The target was the putative mglB protein from Fibrobacterota.

Target sequence: MSDYTIYSDDANKVRRLMSAYQASVKCEYVVLCHRDGNIIAEVGSLGSDLDATPLAVLSIAAFDSSRQIGVMLGGEKFQSVSFTGENRSVYISPVDRSLLLVQVFNGGRLPNRIDDFNRLLVEKLEDAVPAFTQNTSSLVR

Starting minibinder: DDDDDDDDDDLIDEKLKILAQVFDIIYNSSDDDVDERLKELFRENADSSRSIISFMPEIFLKVQ

Co-folded model of the target and the binder:
Amino acid sequence: MSDYTIYSDDANKVRRLMSAYQASVKCEYVVLCHRDGNIIAEVGSLGSDLDATPLAVLSIAAFDSSRQIGVMLGGEKFQSVSFTGENRSVYISPVDRSLLLVQVFNGGRLPNRIDDFNRLLVEKLEDAVPAFTQNTSSLVR
Amino acid sequence: DDDDDDDDDDLIDEKLKILAQVFDIIYNSSDDDVDERLKELFRENADSSRSIISFMPEIFLKVQ
Repeated sequence: MSDYTIYSDDANKVRRLMSAYQASVKCEYVVLCHRDGNIIAEVGSLGSDLDATPLAVLSIAAFDSSRQIGVMLGGEKFQSVSFTGENRSVYISPVDRSLLLVQVFNGGRLPNRIDDFNRLLVEKLEDAVPAFTQNTSSLVR
Repeated sequence: DDDDDDDDDDLIDEKLKILAQVFDIIYNSSDDDVDERLKELFRENADSSRSIISFMPEIFLKVQ
């Protein structure tokens, strides 16, 4: 696994975007991860000492499963996957083909129009993330 | 909790507009300028509804 280097200005911008988002939708935890399981940024708390990596891996698998269902249904492309439990809800959406945004909420319901709030964050992250998720081994290392 | 769940579409549209402006400030400003530009945005919206007035300080605290 290659170590990626994130310059502090870029990392701070991503963290601040996600923090403003968290305050806006009142999610308990939000994480931006690569499909290989690496955590790029996170804000909030899972409420314990749990490592966010297993959540990211399972969320990637869940989203990939939804893509397979779409293939079976004639090529449908689902914009998100969500789970509503008794005490928690999860909303999972792609940022680009390599990144996934995972949001954890208290309660058994997602916020009204979460897809509109999510789209706003995803669009801004797409602008910010290529600057520090591109392969920098030939430039920086 | 229950206030956010009961927001009507007009209020949600207003929150989305403010959040977009917050994102533009964060993305386009240096780290040193973000706090002051967010304070300016919040002052410009000081006469907004109570839900908007409470929404903005929470963003400011989290962005720190």

All structures and outcomes described here came from computed predictions of the interface, and no affinity was measured.

The first mutant of the starting design combined I12→L, L16→I and I26→V in binder helix 1. I12 had rested against target R113 and F117, L16 against D116 and F117, and I26 against R16 and L17. The predicted effect was negative. Positions 12 and 26 kept their partners, while I16 exchanged target D116 for L120. All three remained hydrophobic, suggesting that side-chain shape mattered.

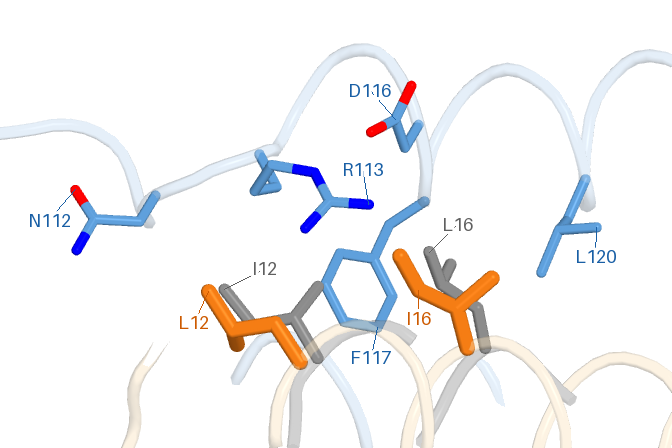
L16→I and I12→L near target R113, D116, F117 and L120, with old side chains gray, new ones orange and target residues blue. Throughout, dashed lines are the polar contacts of just the one model drawn; a bond that most other predictions lack is treated as absent in the text.

A20→Y, F23→W and E58→Q came next. Binder A20 had touched target L120, F23 had nestled among L17, Y21, L120, L121 and K124, and E58 had grazed A23 and K26. This mutant was predicted to destabilize the complex severely. Y20 additionally reached target K124, and W23 hydrogen-bonded to the L17 backbone. Despite these gains, two enlarged neighbors may have crowded the surface around target L120.

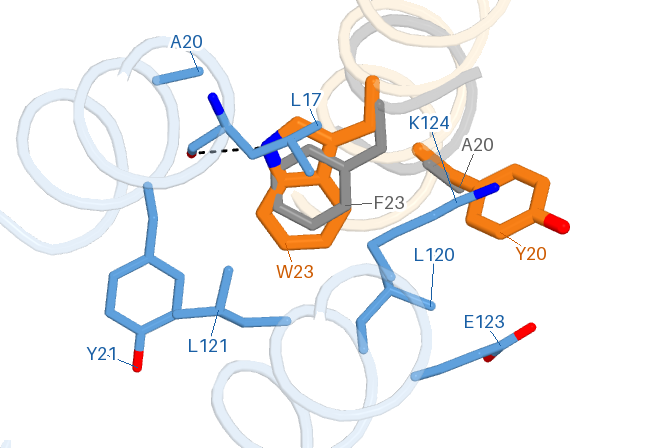
F23→W and A20→Y near target L17, Y21, L120, L121 and K124.

In the D7→L, L16→A, D31→E mutant, the replaced residues were D7, marginally touching target N112; L16, against D116 and F117; and D31, which bonded to N12 and formed a salt bridge with R16. The combination was predicted to be deleterious. L7 had no stable partner, A16 kept only target F117, and E31 merely brushed N12 and R16. Reduced hydrophobic coverage or the lost polar bonds could have been responsible.

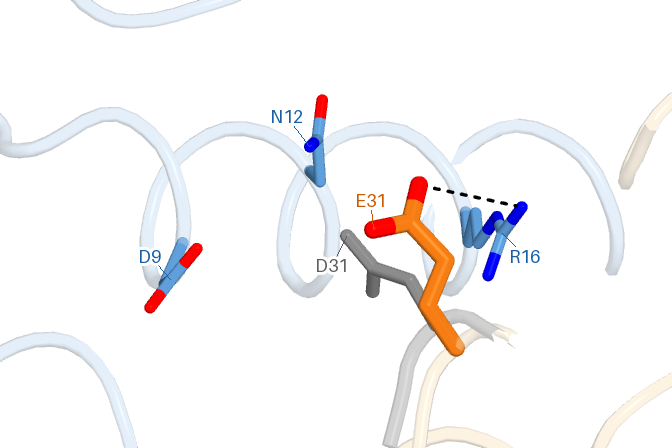
D31→E beside target D9, N12 and R16.

D4→N, K15→R and L19→M altered a loop residue without stable contacts, a lysine against target F117, and a leucine among target A20, S24, F117 and L120. Their predicted effect was negative. R15 added a hydrogen bond to the target S24 backbone, and M19 traded A20 for Y21. Flexible methionine perhaps fitted less snugly than leucine, although the contacts gave no clear explanation.

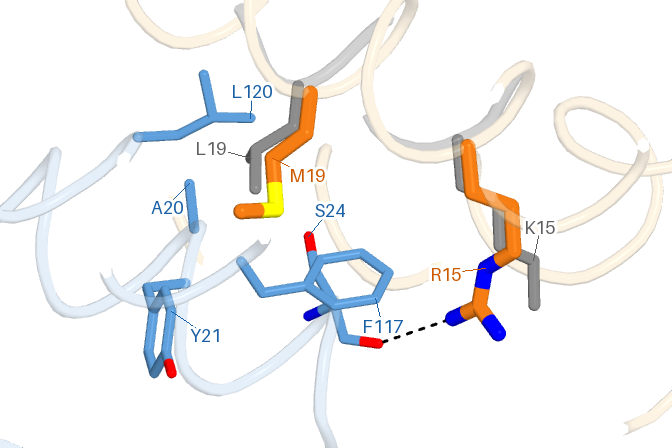
L19→M and K15→R near target A20, Y21, S24, F117 and L120.

Another mutant carried L16→F, Y27→M and K62→F. L16 had contacted target D116 and F117, and K62 had contacted S19 and A23. Y27 had lain against target K124, D127 and A128, hydrogen-bonding to the D127 backbone. The mutations were predicted to destabilize the complex. F16 gained target L120, but F62 lost A23, and M27 lost K124 and the D127 bond while gaining L17. Binder D9 also released target R113. Removing the ring at 27 was one plausible cause.

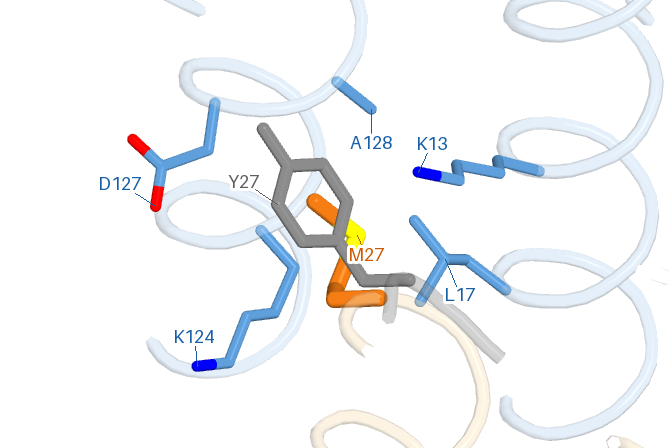
Y27→M among target K13, L17, K124, D127 and A128.

D31→P and E58→N replaced the helix 2 aspartate bonded to target N12 and R16 and the helix 3 glutamate skimming A23 and K26. The pair was predicted to be deleterious. P31 made no lasting contact, and binder K62 left target S19 and A23, although binder D35 now paired with R16. Proline, which lacks a backbone amide hydrogen, may have disturbed the local structure.

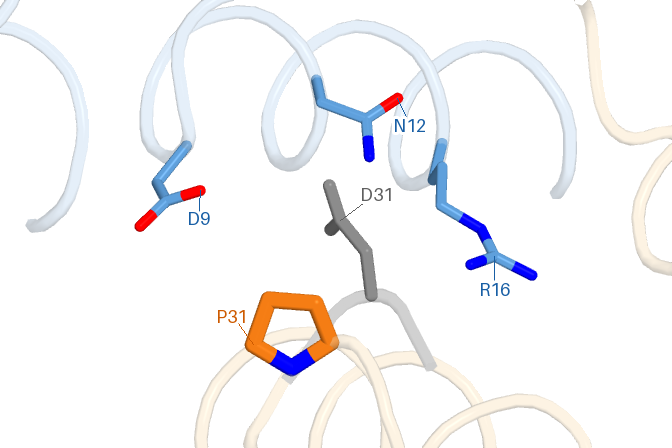
D31→P beside target D9, N12 and R16.

D4→L was paired with L19→F. D4 had no persistent partner, whereas L19 sat among target A20, S24, F117 and L120. The predicted effect was strongly negative. L4 found no partner either, and F19 retained only target S24 and F117, suggesting that the rigid ring fitted poorly in the space leucine had occupied.

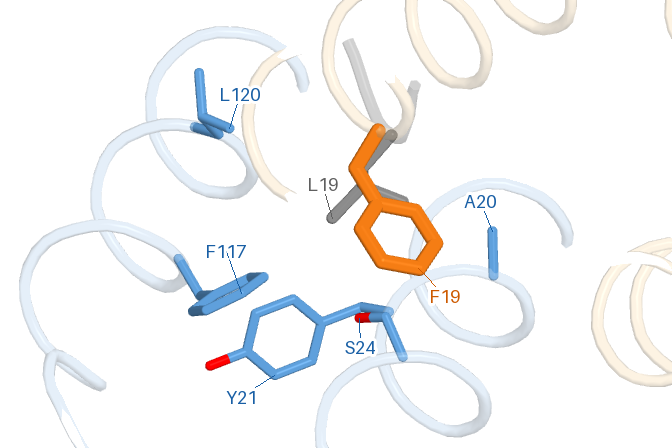
L19→F among target A20, Y21, S24, F117 and L120.

D5→A and K62→A removed a loop aspartate that formed a salt bridge with target R109 and a helix 3 lysine lying against S19 and A23. This mutant was predicted to stabilize the complex and became the incumbent. The A5 backbone hydrogen-bonded to target N112, and A62 kept S19. The loop may have settled more favorably, or dropping a flexible lysine may have eased the fit; the two contributions were not separated.

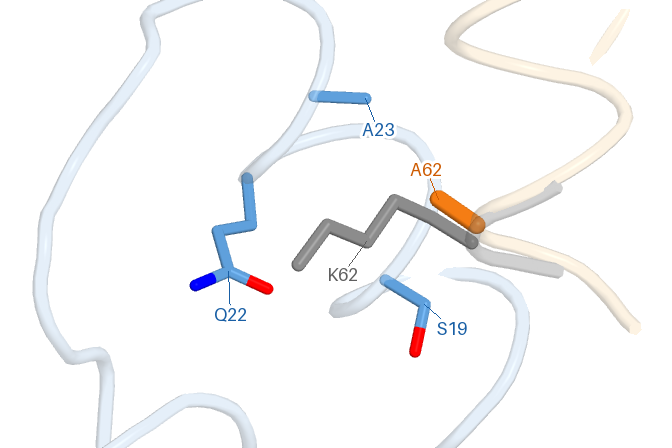
K62→A beside target S19, Q22 and A23.

The new incumbent received F23→L, S29→T and D31→A. F23 had occupied the patch around target L17 and L120, S29 had grazed K13, and D31 had bonded to N12 and R16. The result was predicted to be neutral, and the mutations were not retained. L23 lost target Y21 and L121, T29 had no stable contact, and A31 kept only a backbone bond to R16. Losing the salt bridge may have been offset by relieving repulsion between binder D31 and target D9.

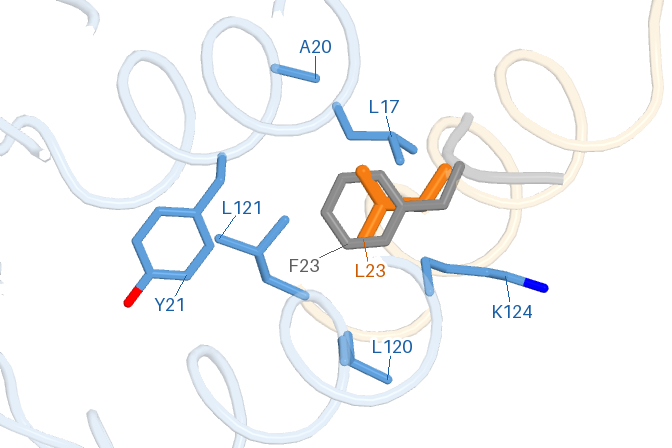
F23→L among target L17, Y21, L120, L121 and K124.

L19→R and Q64→R changed the leucine against target A20, S24, F117 and L120 and the terminal glutamine, which had no stable contact. They were predicted to be highly deleterious. No reliable binding arrangement emerged, so new contacts could not be assigned. Placing a charge in a largely nonpolar site was the likeliest cause.

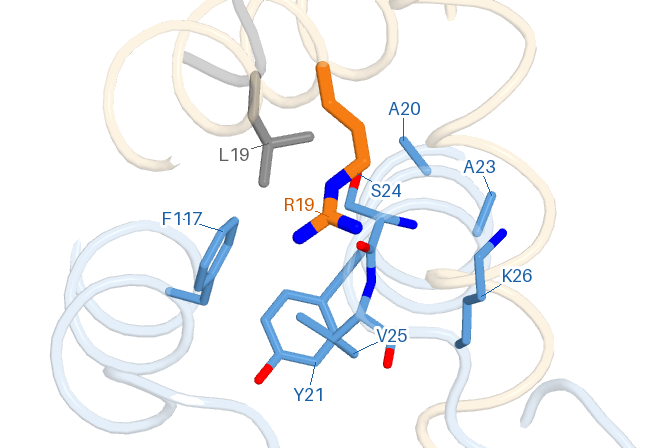
L19→R, laid onto the incumbent's pose, near target A20, Y21, S24 and F117.

In the incumbent, D4 touched target K26 and F55 touched target S24. Introducing D4→K and F55→V had a negative predicted effect. K4 made only glancing contact with target R109, V55 no longer reached the target, and binder L19 lost F117. The smaller valine may have left helix 3 less well supported, and lysine probably suited the nearby basic residues poorly.

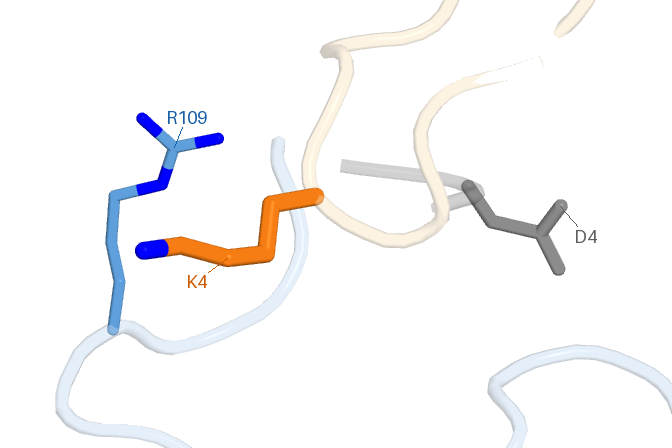
D4→K near target R109, with the old binder laid onto the new pose.

D13→R, L16→E and D31→T replaced a salt-bridge partner of target R113, the leucine against D116 and F117, and the aspartate bonded to N12 and R16. Together they were predicted to destabilize the complex. R13 placed a like charge beside target R113, which binder D9 released. E16 paired with R113 but lay near acidic D116, while T31 hydrogen-bonded to target D9. Repulsion probably outweighed the new bonds.

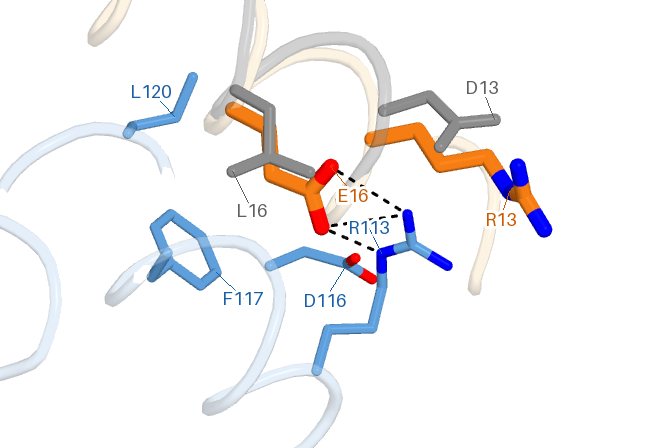
L16→E and D13→R near target R113, D116, F117 and L120.

The next mutant comprised Y27→F, P57→K and E58→R. Y27 had touched target D127 and A128 and hydrogen-bonded to the D127 backbone, P57 had no stable contact, and E58 now formed a salt bridge with K26. The set was predicted to be beneficial and became the incumbent. F27 gave up the D127 bond but contacted target K124, and K57 had no stable partner. R58 hydrogen-bonded to the backbone of target A23 and S24, despite the like charge of K26. Arginine can cap the carbonyls at a helix end, which may have helped, as may the fit of the ring at 27.

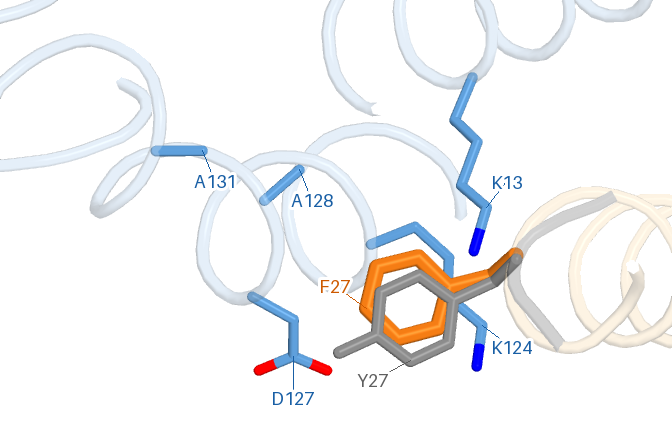
Y27→F among target K13, K124, D127 and A128.

L19→F, A20→K and I59→L were applied to this design. L19 had met target A20, S24, F117 and L120, binder A20 had met L120, and I59 had met target A20. The predicted effect was negative. F19 exchanged target A20 for Y21, K20 kept L120, and L59 shifted to A23 and S24. Binder I12 and K15 both lost target F117, suggesting that the added bulk displaced helix 1.

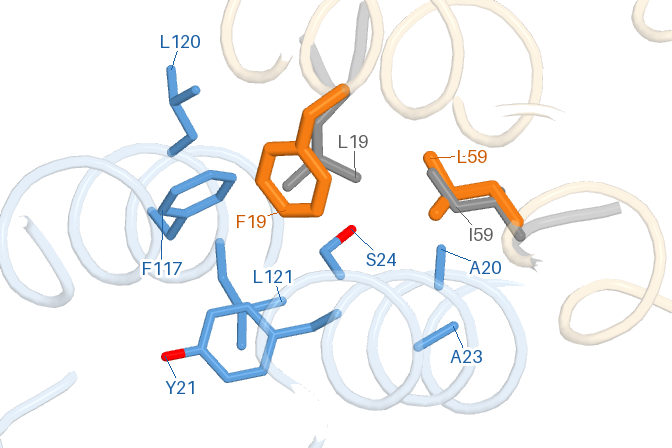
L19→F and I59→L near target A20, Y21, A23, S24, F117 and L120.

A5→N and L11→E changed the alanine whose backbone bonded to target N112 and a leucine without stable target contacts. They were predicted to be neutral and were not kept. N5 preserved the bond and E11 gained no partner, consistent with neither side chain contributing much to the interface.

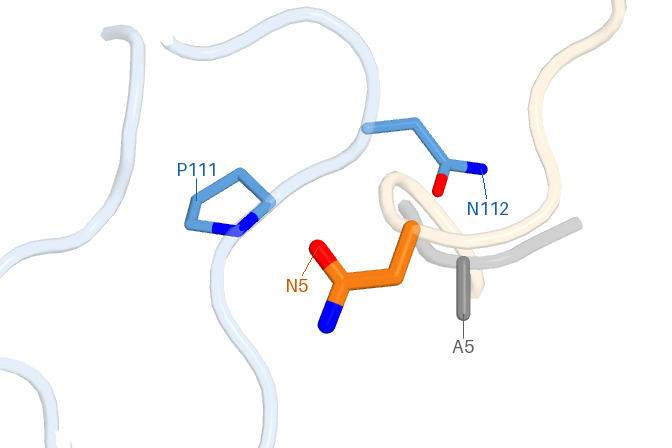
A5→N beside target P111 and N112.

L19→F was also combined with D31→A. L19 had its usual neighbors, target A20, S24, F117 and L120, while D31 hydrogen-bonded to N12 near target D9. This mutant was predicted to be deleterious. A31 only brushed target R16, F19 again swapped A20 for Y21, and binder I12 and K15 again lost F117. Because D31→A had appeared in a neutral mutant, phenylalanine at 19 was the more likely cause.

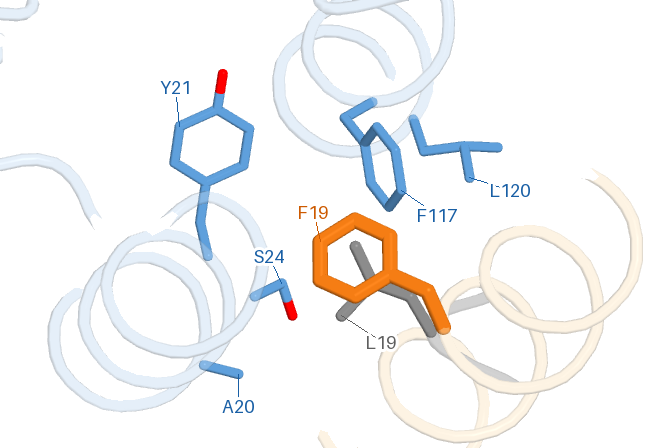
L19→F among target A20, Y21, S24, F117 and L120.

The best design carried D5→A, Y27→F, P57→K, E58→R and K62→A. It had a confidently modelled interface and was predicted to stabilize the complex greatly relative to the start.

Final minibinder: DDDDADDDDDLIDEKLKILAQVFDIIFNSSDDDVDERLKELFRENADSSRSIISFMKRIFLAVQ

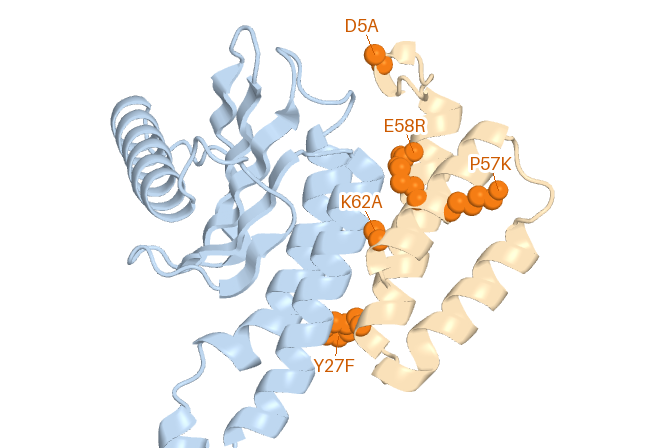
The whole final complex, with the target pale blue, the binder pale orange and side chains differing from the start as orange spheres.

The predictions favored a hydrophobic face on binder helix 1, with I12, L16, L19, A20, F23, I26 and F27 covering the target surface around L17, F117, L120 and A128. Leucine at 19 appeared especially important, since every mutant replacing it fared worse. The same held for leucine at 16 and a small residue at 20, although these mutations always came with others. Position 23 appeared to tolerate leucine, and 27 seemed to prefer an aromatic ring, with no need for a hydroxyl.

Around this face, the favored design placed acidic D9 and D13 against target R113, and D24 against K124. Helix 3 supplied F55, I59 and V63 for nonpolar contact, a small residue at 62, and R58 for the backbone of target A23 and S24. The predictions argued against extra bulk at 19 and 20, charges within the hydrophobic face, positive charge beside target R113, and proline at 31.